User: How does a small helical protein hold a surface that is largely greasy but edged with basic and polar groups? The target is an SDR family oxidoreductase from Micrococcaceae, and the binder is a 63-residue minibinder.
Target sequence: MKIIVLGGSGNMGRRVVGLLLGTGHEVVAASRTSGVDAYTGSGLAEVFHGADAVVDCLNLVSVSAATCIDFYDTTAKNIINTAEQEAVGHLVCVSIINARNPEINKRMGYYRGKAAQEARYQNTKVPTTIVRSTQWFELAETLLQQMKFGPISVVPRMQTQPVAADAVARLVASSVESGKSAAAGVELAGPEPRDMAQLARLVSKNNAATGSRGPHSRVIGVPVPGMKVLNGGLLPSGAVRRDPTTFEQWLGNGRKA
Starting binder sequence: DKKLVKALAKLIKLFFYYVGGDDEDDEEFIEALKKIVKELSKYFSDKDLKKLVKSIFKMARNI

Predicted structure:
Amino acid sequence: MKIIVLGGSGNMGRRVVGLLLGTGHEVVAASRTSGVDAYTGSGLAEVFHGADAVVDCLNLVSVSAATCIDFYDTTAKNIINTAEQEAVGHLVCVSIINARNPEINKRMGYYRGKAAQEARYQNTKVPTTIVRSTQWFELAETLLQQMKFGPISVVPRMQTQPVAADAVARLVASSVESGKSAAAGVELAGPEPRDMAQLARLVSKNNAATGSRGPHSRVIGVPVPGMKVLNGGLLPSGAVRRDPTTFEQWLGNGRKA
Amino acid sequence: DKKLVKALAKLIKLFFYYVGGDDEDDEEFIEALKKIVKELSKYFSDKDLKKLVKSIFKMARNI
Repeated sequence: MKIIVLGGSGNMGRRVVGLLLGTGHEVVAASRTSGVDAYTGSGLAEVFHGADAVVDCLNLVSVSAATCIDFYDTTAKNIINTAEQEAVGHLVCVSIINARNPEINKRMGYYRGKAAQEARYQNTKVPTTIVRSTQWFELAETLLQQMKFGPISVVPRMQTQPVAADAVARLVASSVESGKSAAAGVELAGPEPRDMAQLARLVSKNNAATGSRGPHSRVIGVPVPGMKVLNGGLLPSGAVRRDPTTFEQWLGNGRKA
Repeated sequence: DKKLVKALAKLIKLFFYYVGGDDEDDEEFIEALKKIVKELSKYFSDKDLKKLVKSIFKMARNI
């Protein structure tokens, strides 16, 4: 198959590109640096020409809910319109569990953006799959580093059911390869609920034990009572497909799954 | 220290509210931030406080 991966140089995008190349597909990792800008629409038609499928792994890191909504709505609209014009057979959108839950997304600009994105992908004639996951194990590494000052890292206590990014990438790749649309969505979570502050402590300990390039900082886990997002709101609300890889297994396997 | 943890919790909550919320009055956000920073200044240097605030802001973008 010929497959276009938008955001193909990002965290999820590069994993998906690697898997699809490894199974013998023709894969184009499209990005702004390669002349493809889904927000303006520039370069989309040329790169979509002759493509069997397009994977949307675009990610915007913004503090503004309005900026997130505009980005995800505008890029989804342009991708869908171009996919119709170029007769692309399948669109696969990478999203997040609880994106459409109003109790969660009203406090999360990123989640409001993903909700707008999903709504666009669910309202098109092009066959579409939405793949939703919980937070990735890799968030623990990010929190440890980004929340570091001096010898400590200040990490909120945050309940999630985290999953290896590699497992999510495998579900995305298999969804593309199956050619079978699932606009209602397919969901993946990790094997068990965990506190991200505790996981950051495990990363810090592992960095020290292995001589890793990451920080060894002492983690202060900060409870934030009254915030549903941090106190269970990120967990799947019902039955969900679970990847069996535990955080400890992932950490012990060079942070790969 | 309970007072330190409570001030940190307020700071985290403020940034999640600001990041995820509708157009809020920036003056109200700044007033709330000043109160929290004043409390945290008992525990951190000005330099460390600036880094802490920046770090929480970055964290709110990545969840």
What does the baseline offer this site?

Advisor: Mostly hydrophobic side chains, on two of its helices. All of this, structures and outcomes alike, is the output of a structure prediction model, and no experiment has tested it. In the model, binder helix 1 lays L8, I12 and F16 along a target strip that includes V154, V222, V224, M227 and L230. Binder helix 3 sets L52, S55 and M59 against target M147, F149 and neighbors. Around the edge, target R107, R112 and Q146 offer charge and hydrogen bonding, and binder D22 forms a salt bridge with R112.

User: Begin near the end of helix 3, with N62->Q. That keeps the amide and lengthens the side chain. How does the variant do?

Advisor: It is favored by the calculation, so Q62 joins the baseline. N62 hydrogen-bonds to target Q146, and Q62 does the same. Elsewhere, binder V19 loses its contact with target V61's neighbor V63, and I56 loses M147. The listed contacts therefore don't explain the gain.

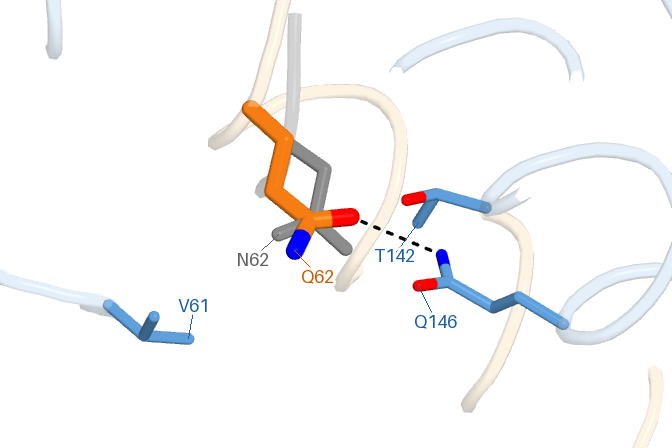
N62->Q in close-up, with the old side chain gray, the new one orange, and target residues V61, T142 and Q146 blue. Dashes in these pictures mark polar contacts in a single prediction; the text follows the consensus of the predictions, so the two can differ.

User: Now helix 1. What does L8->A do, cutting a leucine down to a single methyl group?

Advisor: This variant is disfavored by the calculation, and L8 stays. L8 reaches both V154 and V222 on the target, while A8 keeps only V222. Binder A9 also loses V224. The likely reason is size: alanine has too little hydrophobic surface to cover both valines.

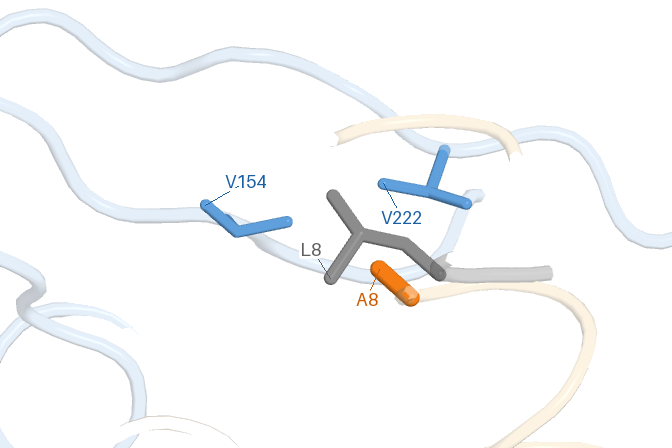
L8->A in close-up, with target residues V154 and V222.

User: What about going the other way on helix 3, with L52->F? There is an aromatic residue, F149, on the target nearby.

Advisor: That substitution is disfavored too, so L52 remains. The contacts alone would suggest otherwise: L52 rests on F149, and F52 touches F149, M147 and V154. More contacts do not bring a better prediction here. Perhaps the bulkier ring is harder to accommodate, but the contacts don't show that.

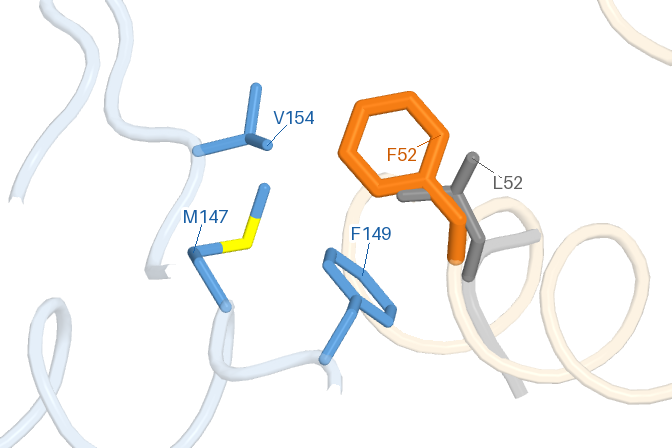
L52->F in close-up, with target residues M147, F149 and V154.

User: G20 is at the end of helix 1, near K106, R107 and R112 of the target. Does G20->D, which adds a negative charge, make a difference?

Advisor: Essentially none: it is neither favored nor disfavored by the calculation, and G20 is kept. The glycine only grazes the target surface. D20 gains contact with R107, and its backbone hydrogen-bonds to R112. Binder R61 shifts as well, losing V61 but gaining a side-chain hydrogen bond to the backbone of V63. An acid near basic residues is sensible chemistry, yet no salt bridge appears, which may be why the charge brings no clear benefit.

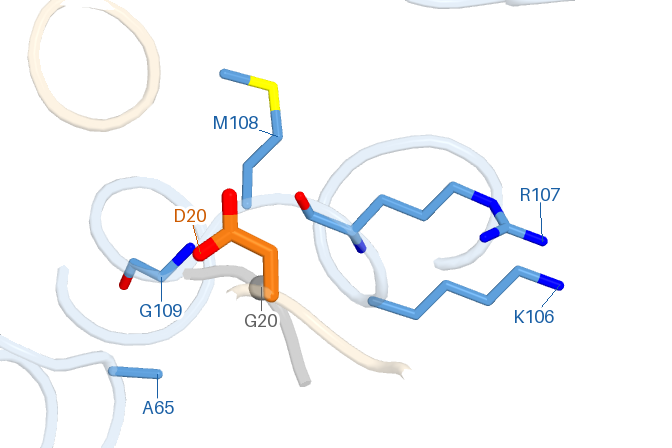
G20->D in close-up, with target residues A65, K106, R107, M108 and G109.

User: Next, F16->Q, in the middle of the helix 1 face. It swaps an aromatic ring for a polar amide.

Advisor: The calculation disfavors it, and F16 stays in the baseline. F16 sits against target M227 and L230. Q16 holds on to M227 but loses L230, and its side chain gains a hydrogen bond to the backbone of R107. That new bond doesn't make up the difference, plausibly because a polar group is a poor match for this greasy patch.

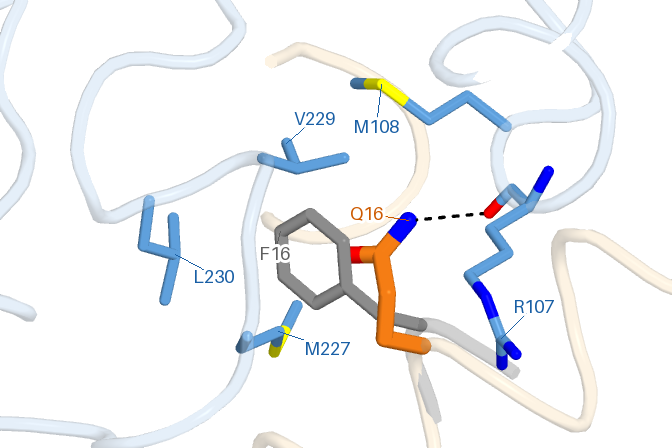
F16->Q in close-up, with target residues R107, M108, M227, V229 and L230.

User: A60 is on helix 3 and has no lasting contact with the target. What happens with A60->I?

Advisor: The variant is favored by the calculation, and I60 is carried forward. The contacts offer little explanation, since I60 itself only brushes M108. Elsewhere, binder F16 gains V229 and F44 gains F149, while M59 loses M147. Whether those shifts account for the improvement is unclear.

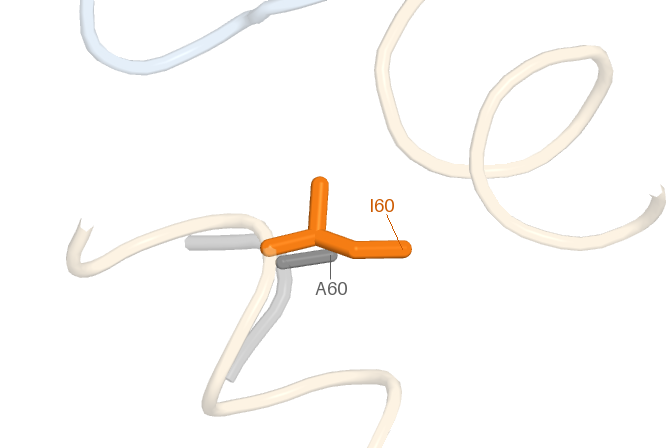
A60->I in close-up, with no target residue near enough to be drawn.

User: Back to helix 1, one turn before F16. How does I12->W fare, with a much larger aromatic side chain?

Advisor: Badly: it is strongly disfavored by the calculation, and I12 stays. I12 nestles against V222 and V224. W12 keeps V224 and adds M147 and P156, but gives up V222, and binder S55 loses its backbone hydrogen bond to Q146. One inference is that tryptophan is too bulky for the space isoleucine fills.

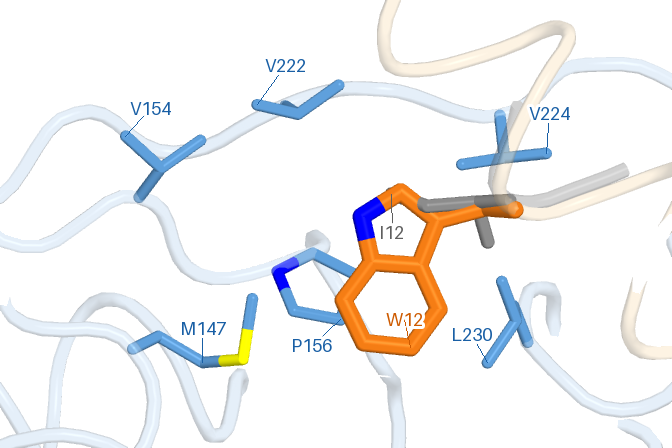
I12->W in close-up, with target residues M147, V154, P156, V222, V224 and L230.

User: And F16 again, this time F16->T, which is both smaller and more polar?

Advisor: Also strongly disfavored, so the phenylalanine stays. In the current baseline F16 touches M108, M227, V229 and L230, and T16 keeps only M227. Binder Y17 loses M227 and I63 loses L139. As with glutamine, the probable cause is lost hydrophobic cover, and threonine is smaller still.

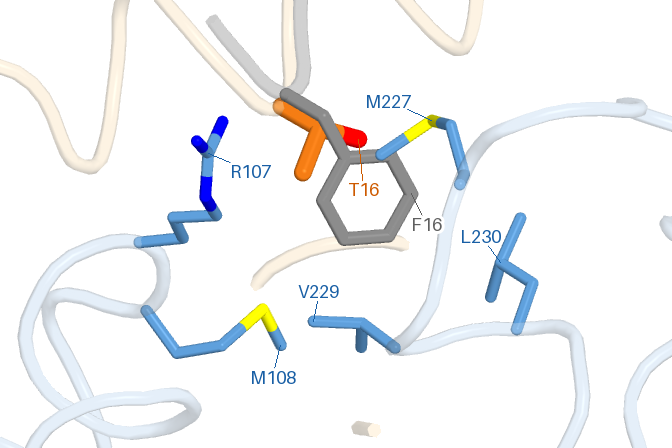
F16->T in close-up, with target residues R107, M108, M227, V229 and L230.

User: Consider K13->Y, also on helix 1. It removes a positive charge and adds an aromatic ring with a hydroxyl.

Advisor: This one is favored by the calculation, and Y13 enters the baseline. K13 touches only M227, whereas Y13 spreads over V224, G226 and M227. A broad aromatic ring probably suits this mostly nonpolar stretch better than a charged chain. The surroundings change both ways: I12 gains P156, M59 regains M147 and Y17's backbone hydrogen-bonds to R107, but F44 loses F149 and F57 loses V63.

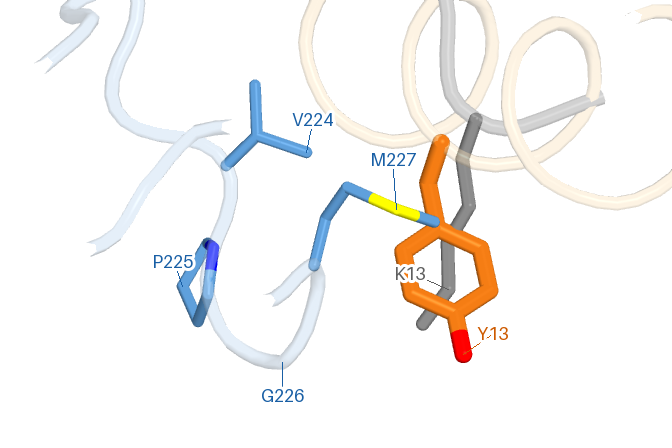
K13->Y in close-up, with target residues V224, P225, G226 and M227.

User: What does K51->R on helix 3 do, where the positive charge is kept?

Advisor: It makes no real difference to the calculation, so K51 is retained. Lysine and arginine both hydrogen-bond through the side chain to the backbone of K148, and both lie against F149. Similar chemistry with the same contacts fits a neutral result. New contacts made by binder G20 and D22 don't shift it either.

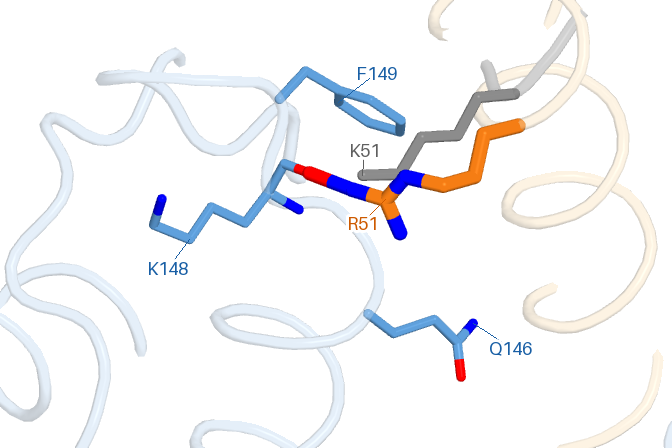
K51->R in close-up, with target residues Q146, K148 and F149.

User: Then I12->T, which is closer in size to isoleucine than tryptophan is, but carries a hydroxyl?

Advisor: It is disfavored by the calculation, though less severely than tryptophan, and I12 stays. I12 now contacts P156, V222 and V224, and T12 loses V222. Threonine offers less hydrophobic surface, a reasonable explanation for the drop. M59 also loses M147, while F44 regains F149.

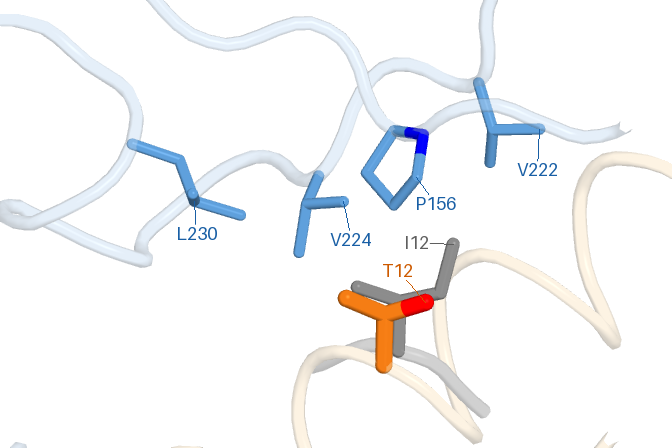
I12->T in close-up, with target residues P156, V222, V224 and L230.

User: How much does the long charged side chain at R61 on helix 3 matter? Try R61->A.

Advisor: Very little, it seems: the variant is neither favored nor disfavored by the calculation, and R61 is kept. R61 meets S62 and V63 and shares a backbone-to-backbone hydrogen bond with S62. A61 loses that bond and V63, but touches V61 and S62. With contacts gained and lost around it, the arginine side chain does not look essential.

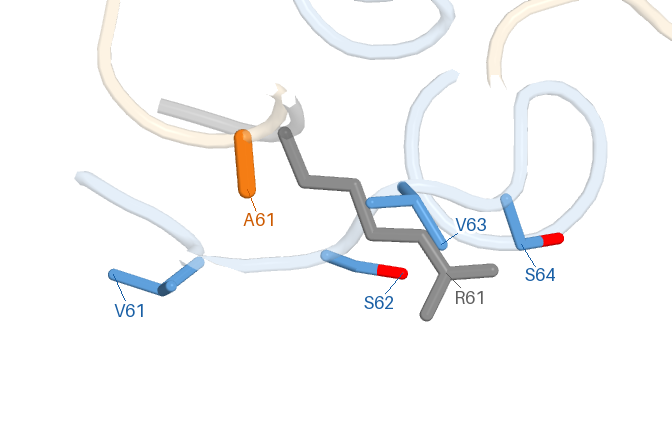
R61->A in close-up, with target residues V61, S62, V63 and S64.

User: Near the start of helix 1, does V5->I help by adding one more carbon?

Advisor: The calculation sees the two as equivalent, so V5 stays. Either side chain only skims I220, V222 and P223. The extra carbon adds no new contact, consistent with the flat result.

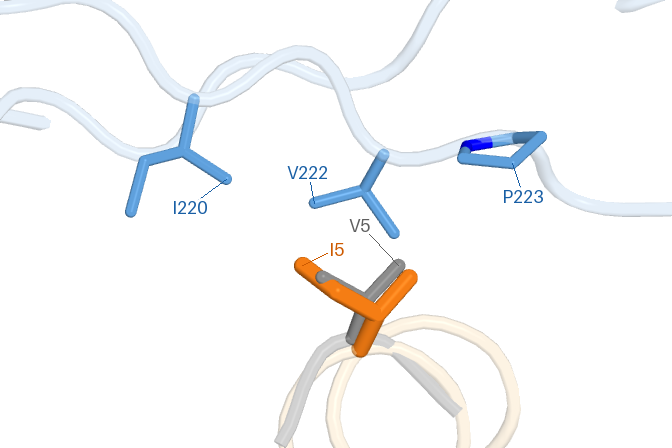
V5->I in close-up, with target residues I220, V222 and P223.

User: Position 52 once more, with L52->M. This side chain is flexible and has no ring.

Advisor: It comes out level with the baseline, and L52 is kept. Both residues rest on F149, so one nonpolar, non-aromatic side chain appears to stand in for the other. Binder D22 gains contacts with S64, A65 and A66, while S55 loses M147, with no net effect on the prediction.

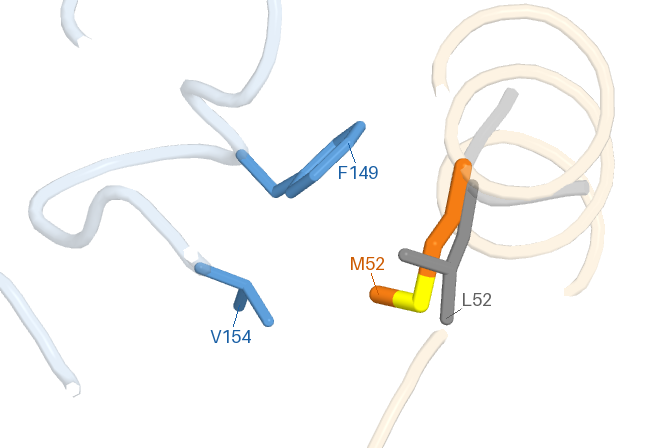
L52->M in close-up, with target residues F149 and V154.

User: And Q62->L, which removes the amide at position 62 altogether?

Advisor: The calculation neither favors nor disfavors it, and Q62 remains. Q62 touches V61 and hydrogen-bonds to Q146. L62 loses both and lies against T142 instead. The hydrogen bond is therefore probably not decisive, since a greasy contact does about as well.

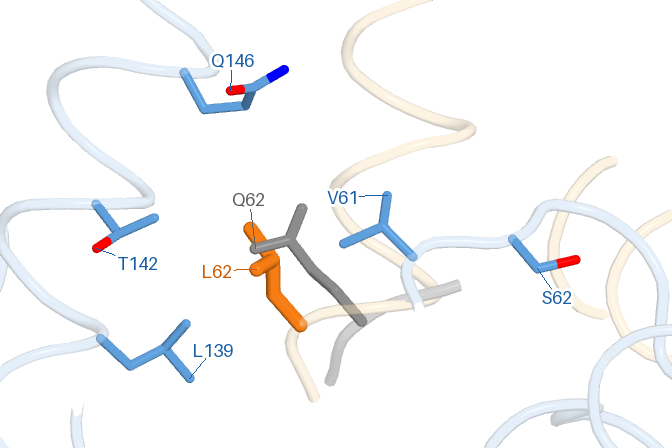
Q62->L in close-up, with target residues V61, S62, L139, T142 and Q146.

User: So which design is the overall best?

Advisor: The baseline carrying N62->Q, A60->I and K13->Y, which the calculation favors by a large margin over the starting design.
Best binder sequence: DKKLVKALAKLIYLFFYYVGGDDEDDEEFIEALKKIVKELSKYFSDKDLKKLVKSIFKMIRQI

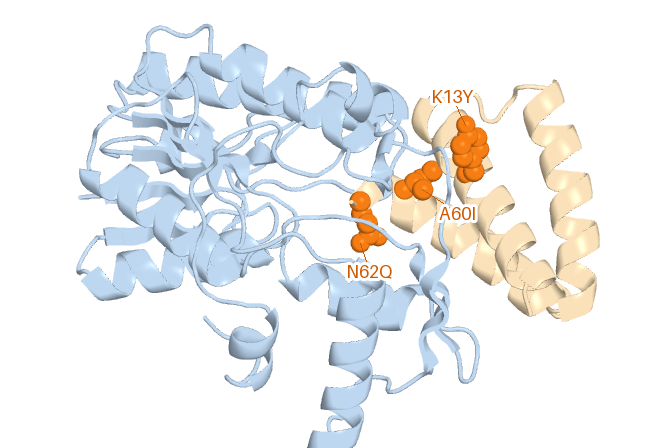
The whole complex, with the target pale blue, the binder pale orange, and the side chains that differ from the start shown as orange spheres.

User: What, then, does this target want from a binder?

Advisor: The predictions favor a hydrophobic ridge on helix 1. Position 8 needs leucine's bulk rather than alanine. Position 12 suits isoleucine, with threonine worse and tryptophan much worse. Position 16 wants phenylalanine against M108, M227, V229 and L230, not a polar or shortened replacement. Beside them, tyrosine at 13 is preferred to lysine.

On helix 3, position 52 accepts leucine or methionine against F149, but not phenylalanine. Position 51 works with either lysine or arginine. Isoleucine at 60 and glutamine at 62 are preferred to the original alanine and asparagine, for reasons the contacts leave open, and leucine at 62 does equally well. Positions 5, 20 and 61 tolerate the changes tried. Y17, S55, M59 and I63 also touch the target, but they are never varied, so their importance remains untested.

What the predictions advise against is putting polar or undersized side chains into the helix 1 ridge, or assuming that a larger ring is always better: aromatics suit 13 and 16, but not 12 or 52. Nor is a new contact or hydrogen bond, by itself, a reliable sign of a better design.